# Fitting a minibinder to signal peptidase I

How can a small protein cover a surface that is both greasy and positively charged? This site on signal peptidase I from Actinomycetes mixes a largely nonpolar helix with strands in which arginines sit among hydrophobic side chains. All structures and binding effects described here are computed, and none has been measured.

The target sequence, possibly one domain of the protein: MKVLVWLAPGAFGLMALRWVRRRWAVIAVTGSSMTPTFHEGDRVLARQRPKAFAVGDVVVLETPGSGSPPVRRTVKRVVAVGGDTVPEEAAGLVAAGAVVPPRHLVVLGDNRTLSADSRHQGYFPVDRVFGLVLRRLG

The starting binder, 64 residues long: SMSDAEVDAAVRYFFELKEENGNAFAAYFQVVRERRATPEEASELFAIFLYAMRNGPPQGRRLQ

Folding the sequences together gives this model.
Amino acid sequence: MKVLVWLAPGAFGLMALRWVRRRWAVIAVTGSSMTPTFHEGDRVLARQRPKAFAVGDVVVLETPGSGSPPVRRTVKRVVAVGGDTVPEEAAGLVAAGAVVPPRHLVVLGDNRTLSADSRHQGYFPVDRVFGLVLRRLG
Amino acid sequence: SMSDAEVDAAVRYFFELKEENGNAFAAYFQVVRERRATPEEASELFAIFLYAMRNGPPQGRRLQ
């Protein structure tokens, strides 16, 4: 009976690490599109696979790549969700006042001049959201 | 969810307990138990403590 108890701490440690890795990710911020909120090299804690979104949320988006790396991750701020109207500040490829489709987001970088976002790429489907940023770690 | 001040306090307490006991798992579970952390909060703290053990205590803040 004691052998199973002794082995359980090792298996518990691996299961705990796996549990954390499925729920959380630490993402290095690249580029300047989120200044002054985040700078190049900042580390952020993201909760994976969020089910709901609100205006003001910061999200990690994934773009499937055909090259290297195979997946690119960018950080942007949600300025409109499905059912909202597109704000003037996000107008460009999408018209101001248009209604955002269900299960889509309008996102902007906090650094408006150095960000490629919904102004240039349109609506983002929620399926491209890797995670919801909760806080900066370092 | 936890505030930045709560996270900072939890991280400081975790390292004090770890130093006293020499056991990171015991320190973690004690912090979780004493704070009455929900399962979600406990998983978040685990991720934060792993980061802090490799990189030093976090110096960021929760998003506004």
């Amino acid at each position: 009976m004691k052998v199973l108890v002794w082995l359980a701490p090792g298996a518990f440690g691996l299961m705990a690490l796996r549990w954390v890795r499925r729920r959380w990710a630490v993402i290095a911020v690249t580029g300047s599109s989120m200044t002054p909120t985040f700078h190049e090299g900042d580390r952020v804690l993201a909760r994976q696979r969020p089910k709901a979104f609100a205006v003001g949320d910061v999200v990690v988006l994934e773009t499937p790549g055909s090259g290297s790396p195979p997946v690119r991750r960018t950080v942007k701020r949600v300025v409109a969700v499905g059912g909202d109207t597109v704000p003037e500040e996000a107008a460009g490829l999408v018209a101001a006042g248009a209604v955002v489709p269900p299960r889509h987001l309008v996102v902007l970088g906090d650094n408006r001049t150095l960000s490629a976002d919904s102004r240039h790429q349109g609506y983002f489907p929620v399926d491209r959201v890797f995670g919801l940023v909760l806080r900066r770690l370092g | 969810s936890m505030s930045d001040a709560e996270v900072d306090a939890a991280v400081r307490y975790f390292f004090e307990l770890k130093e006293e006991n020499g056991n990171a798992f015991a320190a973690y579970f004690q912090v979780v138990r004493e704070r009455r952390a929900t399962p979600e909060e406990a998983s978040e703290l685990f991720a934060i403590f792993l980061y802090a053990m490799r990189n030093g205590p976090p110096q960021g803040r929760r998003l506004q």

Target residues are always marked as the target's, and all others belong to the binder. The starting design meets the target mainly through helix 3 and the C-terminal tail. It is the first running best, and each variant is made from, and compared with, the running best at that point.

## 1. M2Q and Y51M

What happens with M2Q near the N-terminus and Y51M in helix 3?

Result: The variant comes out far behind in the prediction and is dropped. In the starting design, the M2 backbone hydrogen-bonds to target R135, and Y51 lies against target V26, R43 and L137. The variant cannot be placed reliably, so its contacts are unknown. Losing the broad aromatic ring is a plausible cause, although M2Q may contribute.

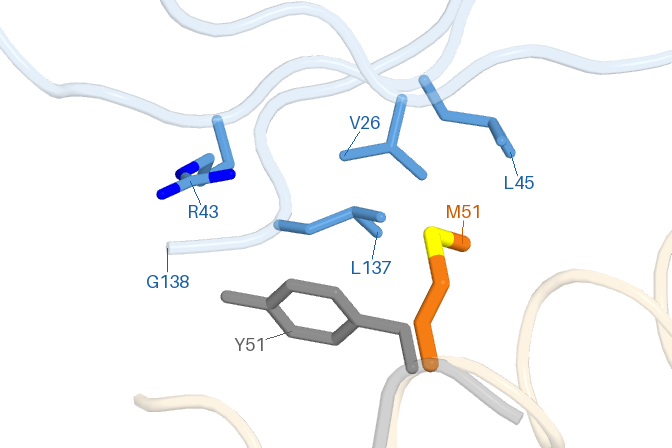
Y51M, laid onto the earlier pose near target V26, R43 and L137, with the old side chain gray, the new one orange and target residues blue. Only one of the repeated predictions is pictured each time, with dashes for its possible hydrogen bonds; the text follows the consensus of the predictions, so the two can differ.

## 2. E44V and Y51A

How does helix 3 fare with two smaller, nonpolar side chains, E44V and Y51A?

Result: Predicted affinity is much lower, and neither edit is kept. E44 rests on target W24 and L45 and forms a salt bridge with target R135. Valine cannot supply that charge, nor can alanine cover the area of Y51. Either loss could explain why no trustworthy pose emerges.

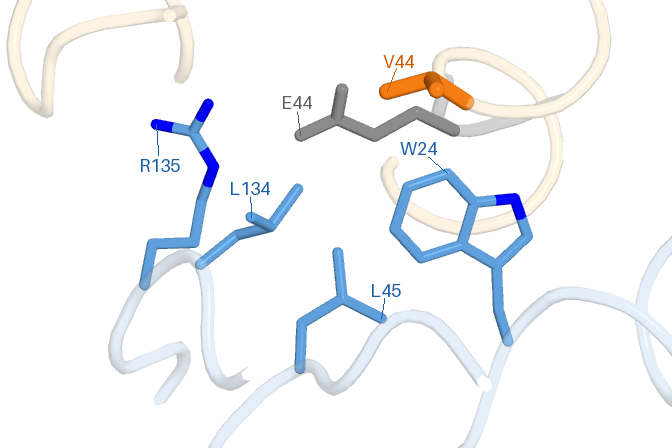
E44V, laid onto the earlier pose near target W24, L45 and R135.

## 3. S43E, F46M and R61Q

What follows from S43E and F46M in helix 3, together with R61Q in the tail?

Result: The variant is superior by the score and becomes the running best. E43 keeps serine's hydrogen bond to target W24 and adds a salt bridge with target R23. Flexible M46 reaches target L17 as well as target A16 and V20. Q61 preserves the backbone hydrogen bond to target R136 while removing a positive charge near it. All three edits make chemical sense, but their contributions are not separated.

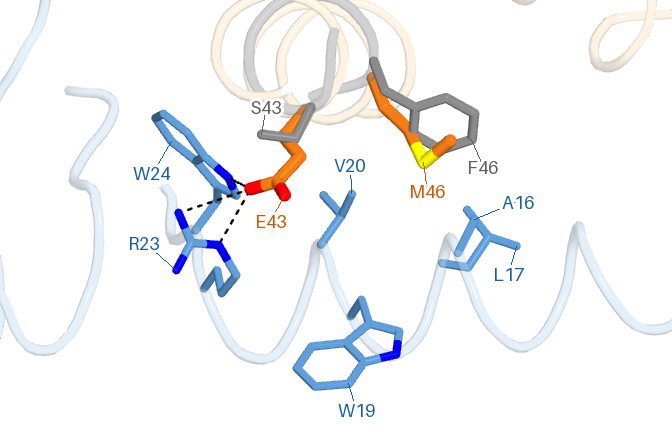
S43E and F46M beside target A16, L17, V20, R23 and W24.

## 4. P58L, Q59Y and G60Y

What do the bulkier tail residues of P58L, Q59Y and G60Y do?

Result: Predicted affinity is about the same, so variant 3 remains the running best. L58 loses proline's contact with target L137. Y59 trades a backbone hydrogen bond to that residue for contact with target G138, which Y60 only brushes. V7 now meets target R135, so gains and losses may cancel.

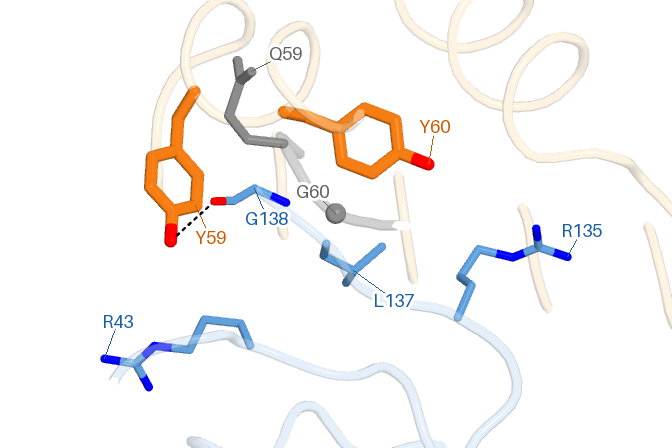
Q59Y and G60Y near target R135, L137 and G138, with the old binder laid onto the new pose.

## 5. M2E and E43D

What if M2E adds an acid near the N-terminus while E43D shortens one in helix 3?

Result: The pair is predicted to destabilize the complex greatly and is discarded. No dependable pose shows what becomes of the M2 backbone bond to target R135. Aspartate keeps the charge of E43 but is one methylene shorter, so it may struggle to bond with target R23 and W24 at once.

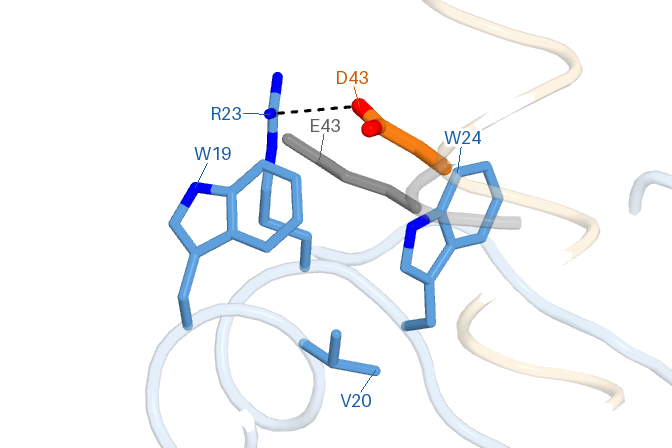
E43D beside target W19, V20, R23 and W24.

## 6. E43D, M46F and Q61R

How does E43D fare alongside M46F and Q61R, which restore two starting residues?

Result: This combination is far inferior by the score, and variant 3 stays. D43 retains the salt bridge with target R23 but loses the hydrogen bond to target W24, consistent with its shorter reach. F46 misses target L17, and R61 loses the backbone bond to target R136. The penalty may be shared among the three.

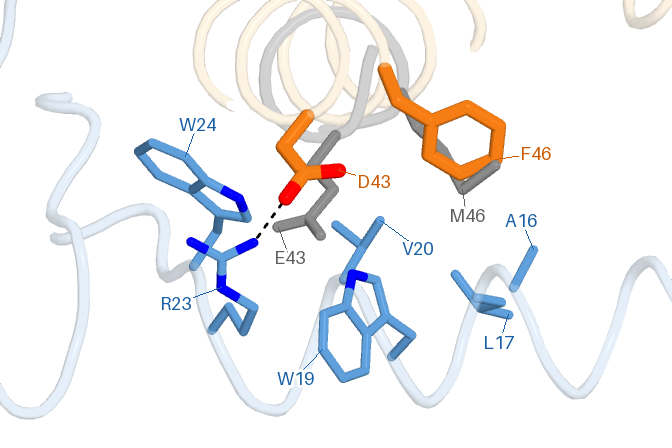
E43D and M46F beside target A16, L17, V20, R23 and W24.

## 7. Y13R and L63V

What comes of Y13R in helix 1 and L63V near the tail's end?

Result: Predicted affinity is higher, and both edits carry forward. Position 13 makes no lasting target contact with either residue. V63 keeps leucine's contacts with target F38, V58 and V133, and also rests against target L134 with a backbone hydrogen bond. Next door, the Q64 backbone gains a bond to target R77. Valine favors extended backbones, so it may help the tail lie along the target's strand.

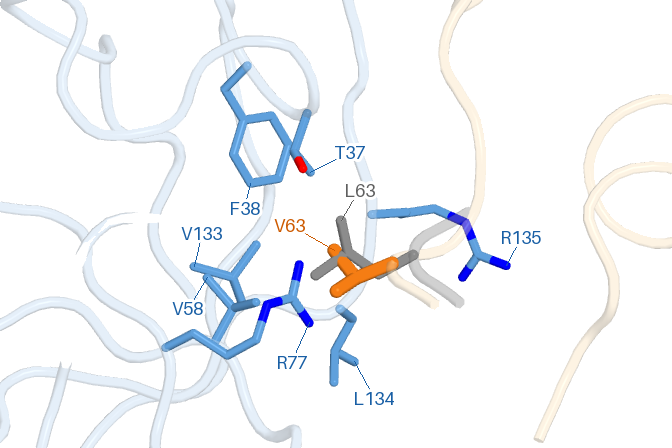
L63V among target F38, V58, R77, V133 and L134.

## 8. K18V and M46F

Where do K18V in helix 1 and M46F in helix 3 leave the design?

Result: It falls far behind in the prediction, and variant 7 stays. Position 18 has no persistent target contact before or after. Methionine and phenylalanine at 46 both touch target A16 and V20 in this comparison, while Q64 loses its bond to target R77. The rigid ring may fit less well, but the contacts do not explain so large a drop.

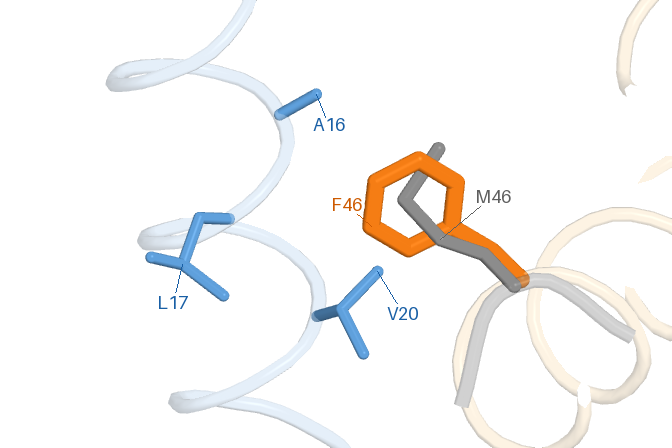
M46F beside target A16, L17 and V20.

## 9. V7Q and E43I

What if V7Q makes helix 1 more polar while E43I makes helix 3 less so?

Result: Predicted affinity is lower, and the edits are dropped. E43 hydrogen-bonds to target W19 and W24 and pairs with target R23. Isoleucine's side chain can do neither, and I43 holds no stable contact. The binder adopts a different pose, with Q7 bonding to target R23, which suggests that E43 helps set its orientation.

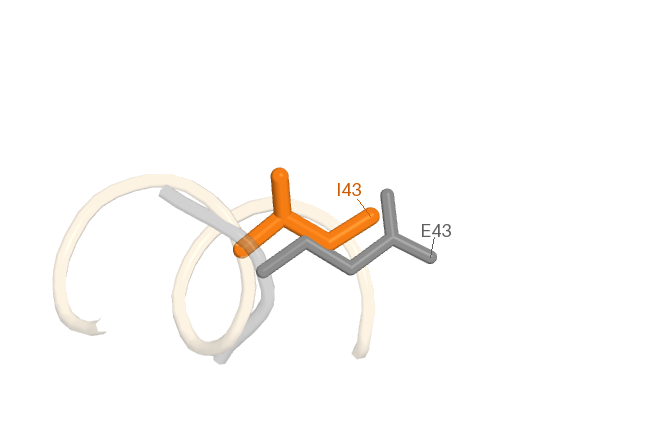
E43I, with the old binder laid onto the new pose and no target residue close enough to draw.

## 10. F25N and P58D

How do two polar replacements, F25N in helix 2 and P58D in the tail, compare?

Result: By the score, the variant is far inferior and is set aside. N25 finds target A11, where F25 has no regular partner, but D58 loses contact with target L137. The pose shifts, breaking the bonds from E43 to target W19 and from Q59 to target R136. Since variant 4 loses the position 58 contact without net cost, the wider rearrangement may matter more.

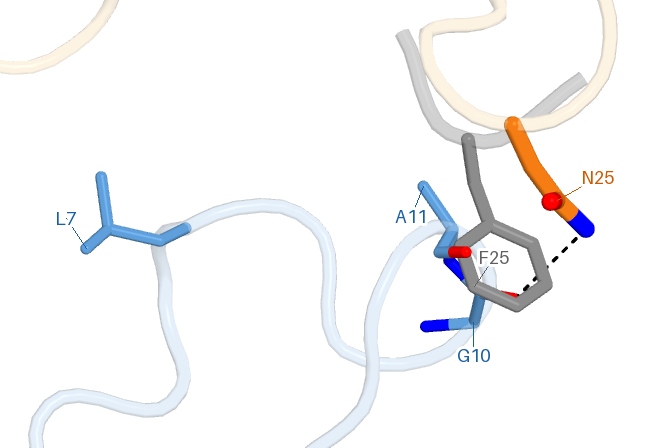
F25N near target L7, G10 and A11.

## 11. N23Q and Y51W

What changes with N23Q in the loop before helix 2 and Y51W in helix 3?

Result: The prediction is roughly level, so variant 7 remains the running best. Q23 makes no lasting contact. W51 still covers target V26 and L137, exchanging target R43 for target G138. Taken with variants 1 and 2, this suggests that an aromatic ring matters more here than tyrosine's hydroxyl.

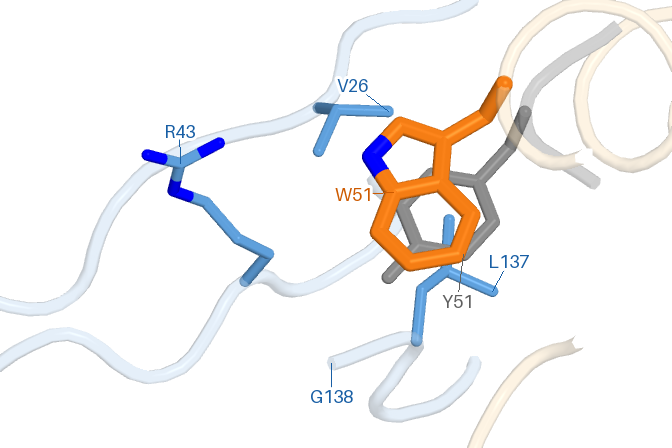
Y51W beside target V26, R43, L137 and G138.

## 12. L50A and Q59I

What is the effect of L50A in helix 3 combined with Q59I in the tail?

Result: The edits are predicted to destabilize the complex and are not kept. A50 hardly reaches target L17, against which leucine rests. I59 keeps the backbone bond to target L137 and touches target G138, but loses the bond to target R136. Poorer coverage of the target's nonpolar helix may account for part of the cost.

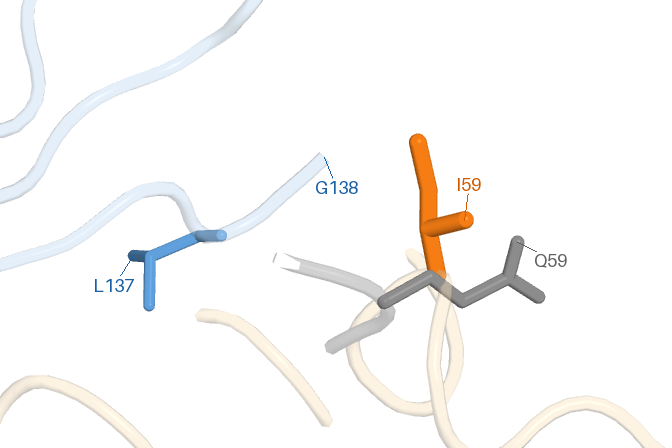
Q59I beside target L137 and G138.

## 13. E40G, L50S and Q61R

How does the design respond to E40G and L50S in helix 3, plus Q61R in the tail?

Result: Predicted affinity is far lower, leaving variant 7 in place. G40 gives up the salt bridge with target R47, S50 loses target L17, and Y51 parts from target R43. R61 keeps its backbone bond to target R136 but brings a like charge nearby. Glycine and serine also tend to weaken helices, which could add to the penalty.

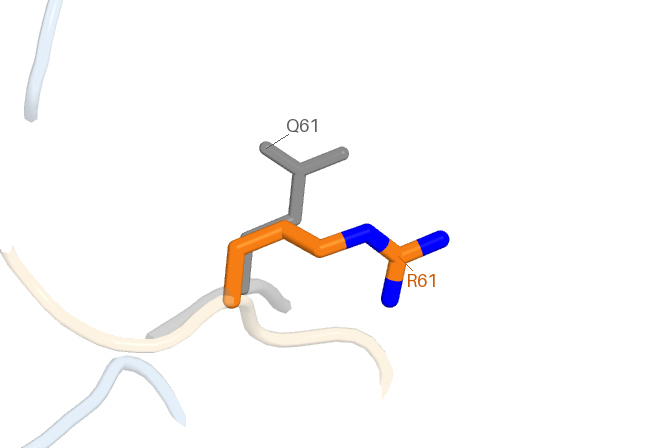
Q61R, with no target residue close enough to draw.

## 14. F25W and G60L

What results from enlarging two residues, with F25W in helix 2 and G60L in the tail?

Result: The variant comes out ahead in the prediction and becomes the running best. W25 settles against target G13 and L17, whereas F25 has no consistent contact. The larger ring plausibly fills the space that glycine leaves on the target's helix. L60 only grazes the target, but neighboring Q61 gains hydrogen bonds to target R136 and the backbone of target T37, so either edit could contribute.

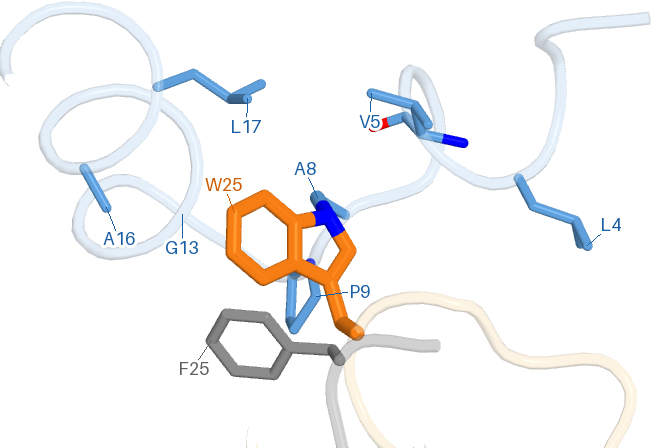
F25W near target P9, G13, A16 and L17.

## 15. V7Q and G22L

What happens when V7Q in helix 1 is paired with G22L in the following loop?

Result: The variant is far inferior by the score and is dropped. V7 only skims target R135, and G22 has no lasting contact, so the old contacts offer little explanation, and the new pose is too uncertain to read. The loop may need glycine's flexibility, although V7Q also appears in variant 9, which falls behind too.

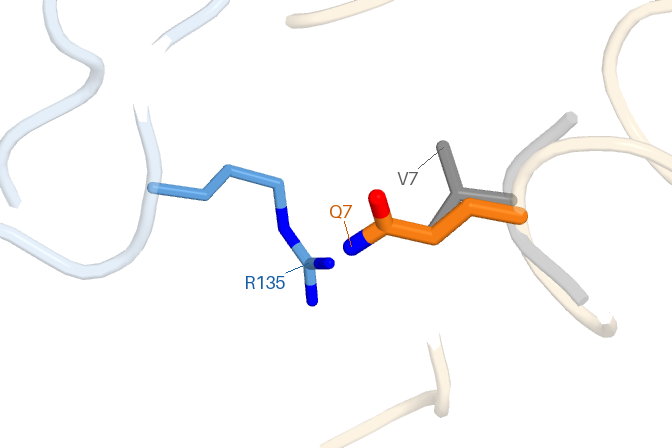
V7Q, laid onto the earlier pose near target R135.

## 16. W25F and Q59P

Where do W25F in helix 2 and Q59P in the tail place the design?

Result: It lands far behind in the prediction, and variant 14 stays. F25 loses target G13 and L17, supporting the idea that ring size matters. P59, which has no backbone NH to donate, makes neither of glutamine's bonds to target R136 and L137. Q61 also loses its bond to target T37. Weakening two separate patches at once may explain the size of the drop.

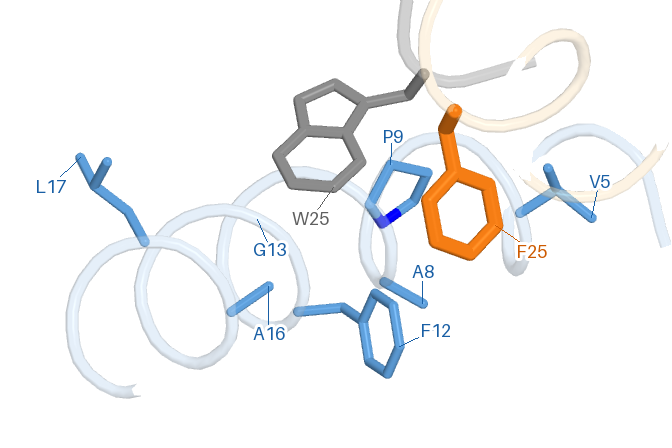
W25F near target F12, G13, A16 and L17.

## 17. S3Y and K18M

What do S3Y near the N-terminus and K18M in helix 1 bring?

Result: They are predicted to destabilize the complex strongly, and neither is kept. Y3, like serine, only brushes target R135, and M18 scarcely meets target V5. Q61 loses its bond to target T37, but these small differences leave the outcome largely unexplained. Variant 8 also replaces K18, hinting at an indirect role for that lysine.

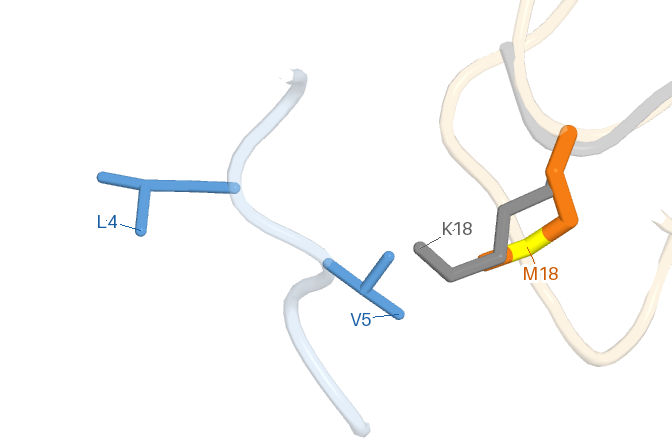
K18M near target L4 and V5.

## 18. P58F and Q61Y

How does the tail respond to two aromatic residues, P58F and Q61Y?

Result: Predicted affinity is much lower, and the edits are discarded. The pose shifts, taking position 58 from target L137 to target V20, W24 and V26. Y61 leaves target T37 and R136 and makes backbone bonds with target V26 and A28. E40 and E43 each lose some packing, so the new contacts apparently fail to repay the displacement.

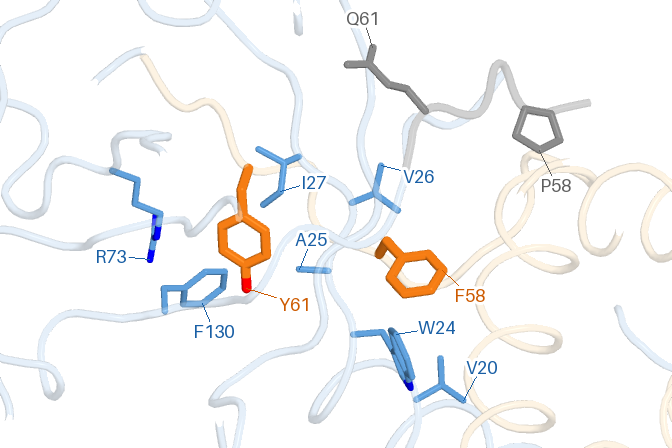
Q61Y and P58F near target V20, W24, V26 and F130, with the old binder laid onto the new pose.

## What the predictions favor

The overall best is variant 14, which comes out far ahead of the start in the prediction. It carries Y13R, F25W, S43E, F46M, G60L, R61Q and L63V.

Its sequence: SMSDAEVDAAVRRFFELKEENGNAWAAYFQVVRERRATPEEAEELMAIFLYAMRNGPPQLQRVQ

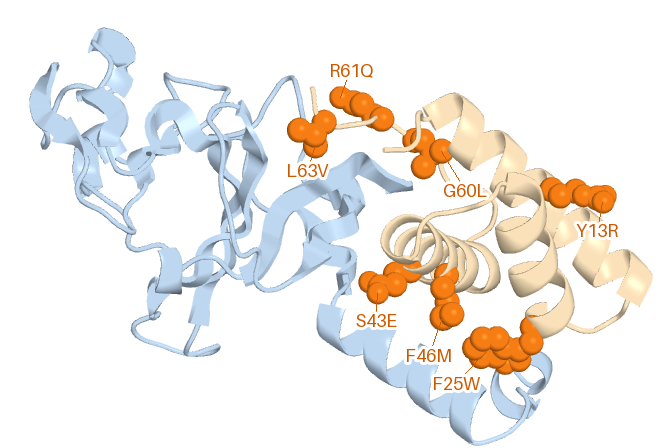
The whole final complex, with the target pale blue, the binder pale orange and side chains that differ from the start as orange spheres.

Because every variant combines edits, preferences at single positions are inferences. The predictions favor acids facing the target's arginines: E40 for target R47, D4 and E44 for target R135, and E43 for target R23. Glutamate's length at 43 also allows hydrogen bonds to target W19 and W24.

Against the target's nonpolar helix, they favor a large ring at 25, flexible methionine at 46 and leucine at 50. An aromatic residue at 51 covers target V26 and L137. The tail is best modelled pairing its backbone with target L134, R136 and L137, with neutral, polar Q61 and compact, hydrophobic V63.

The predictions disfavor variants that shorten or remove the helix 3 acids, shrink positions 25, 50 or 51, or put phenylalanine at 46, proline at 59, or arginine or tyrosine at 61. They also give reason to leave V7, K18 and G22 alone, despite their scant contact, and to avoid trading the established pose for new contacts elsewhere.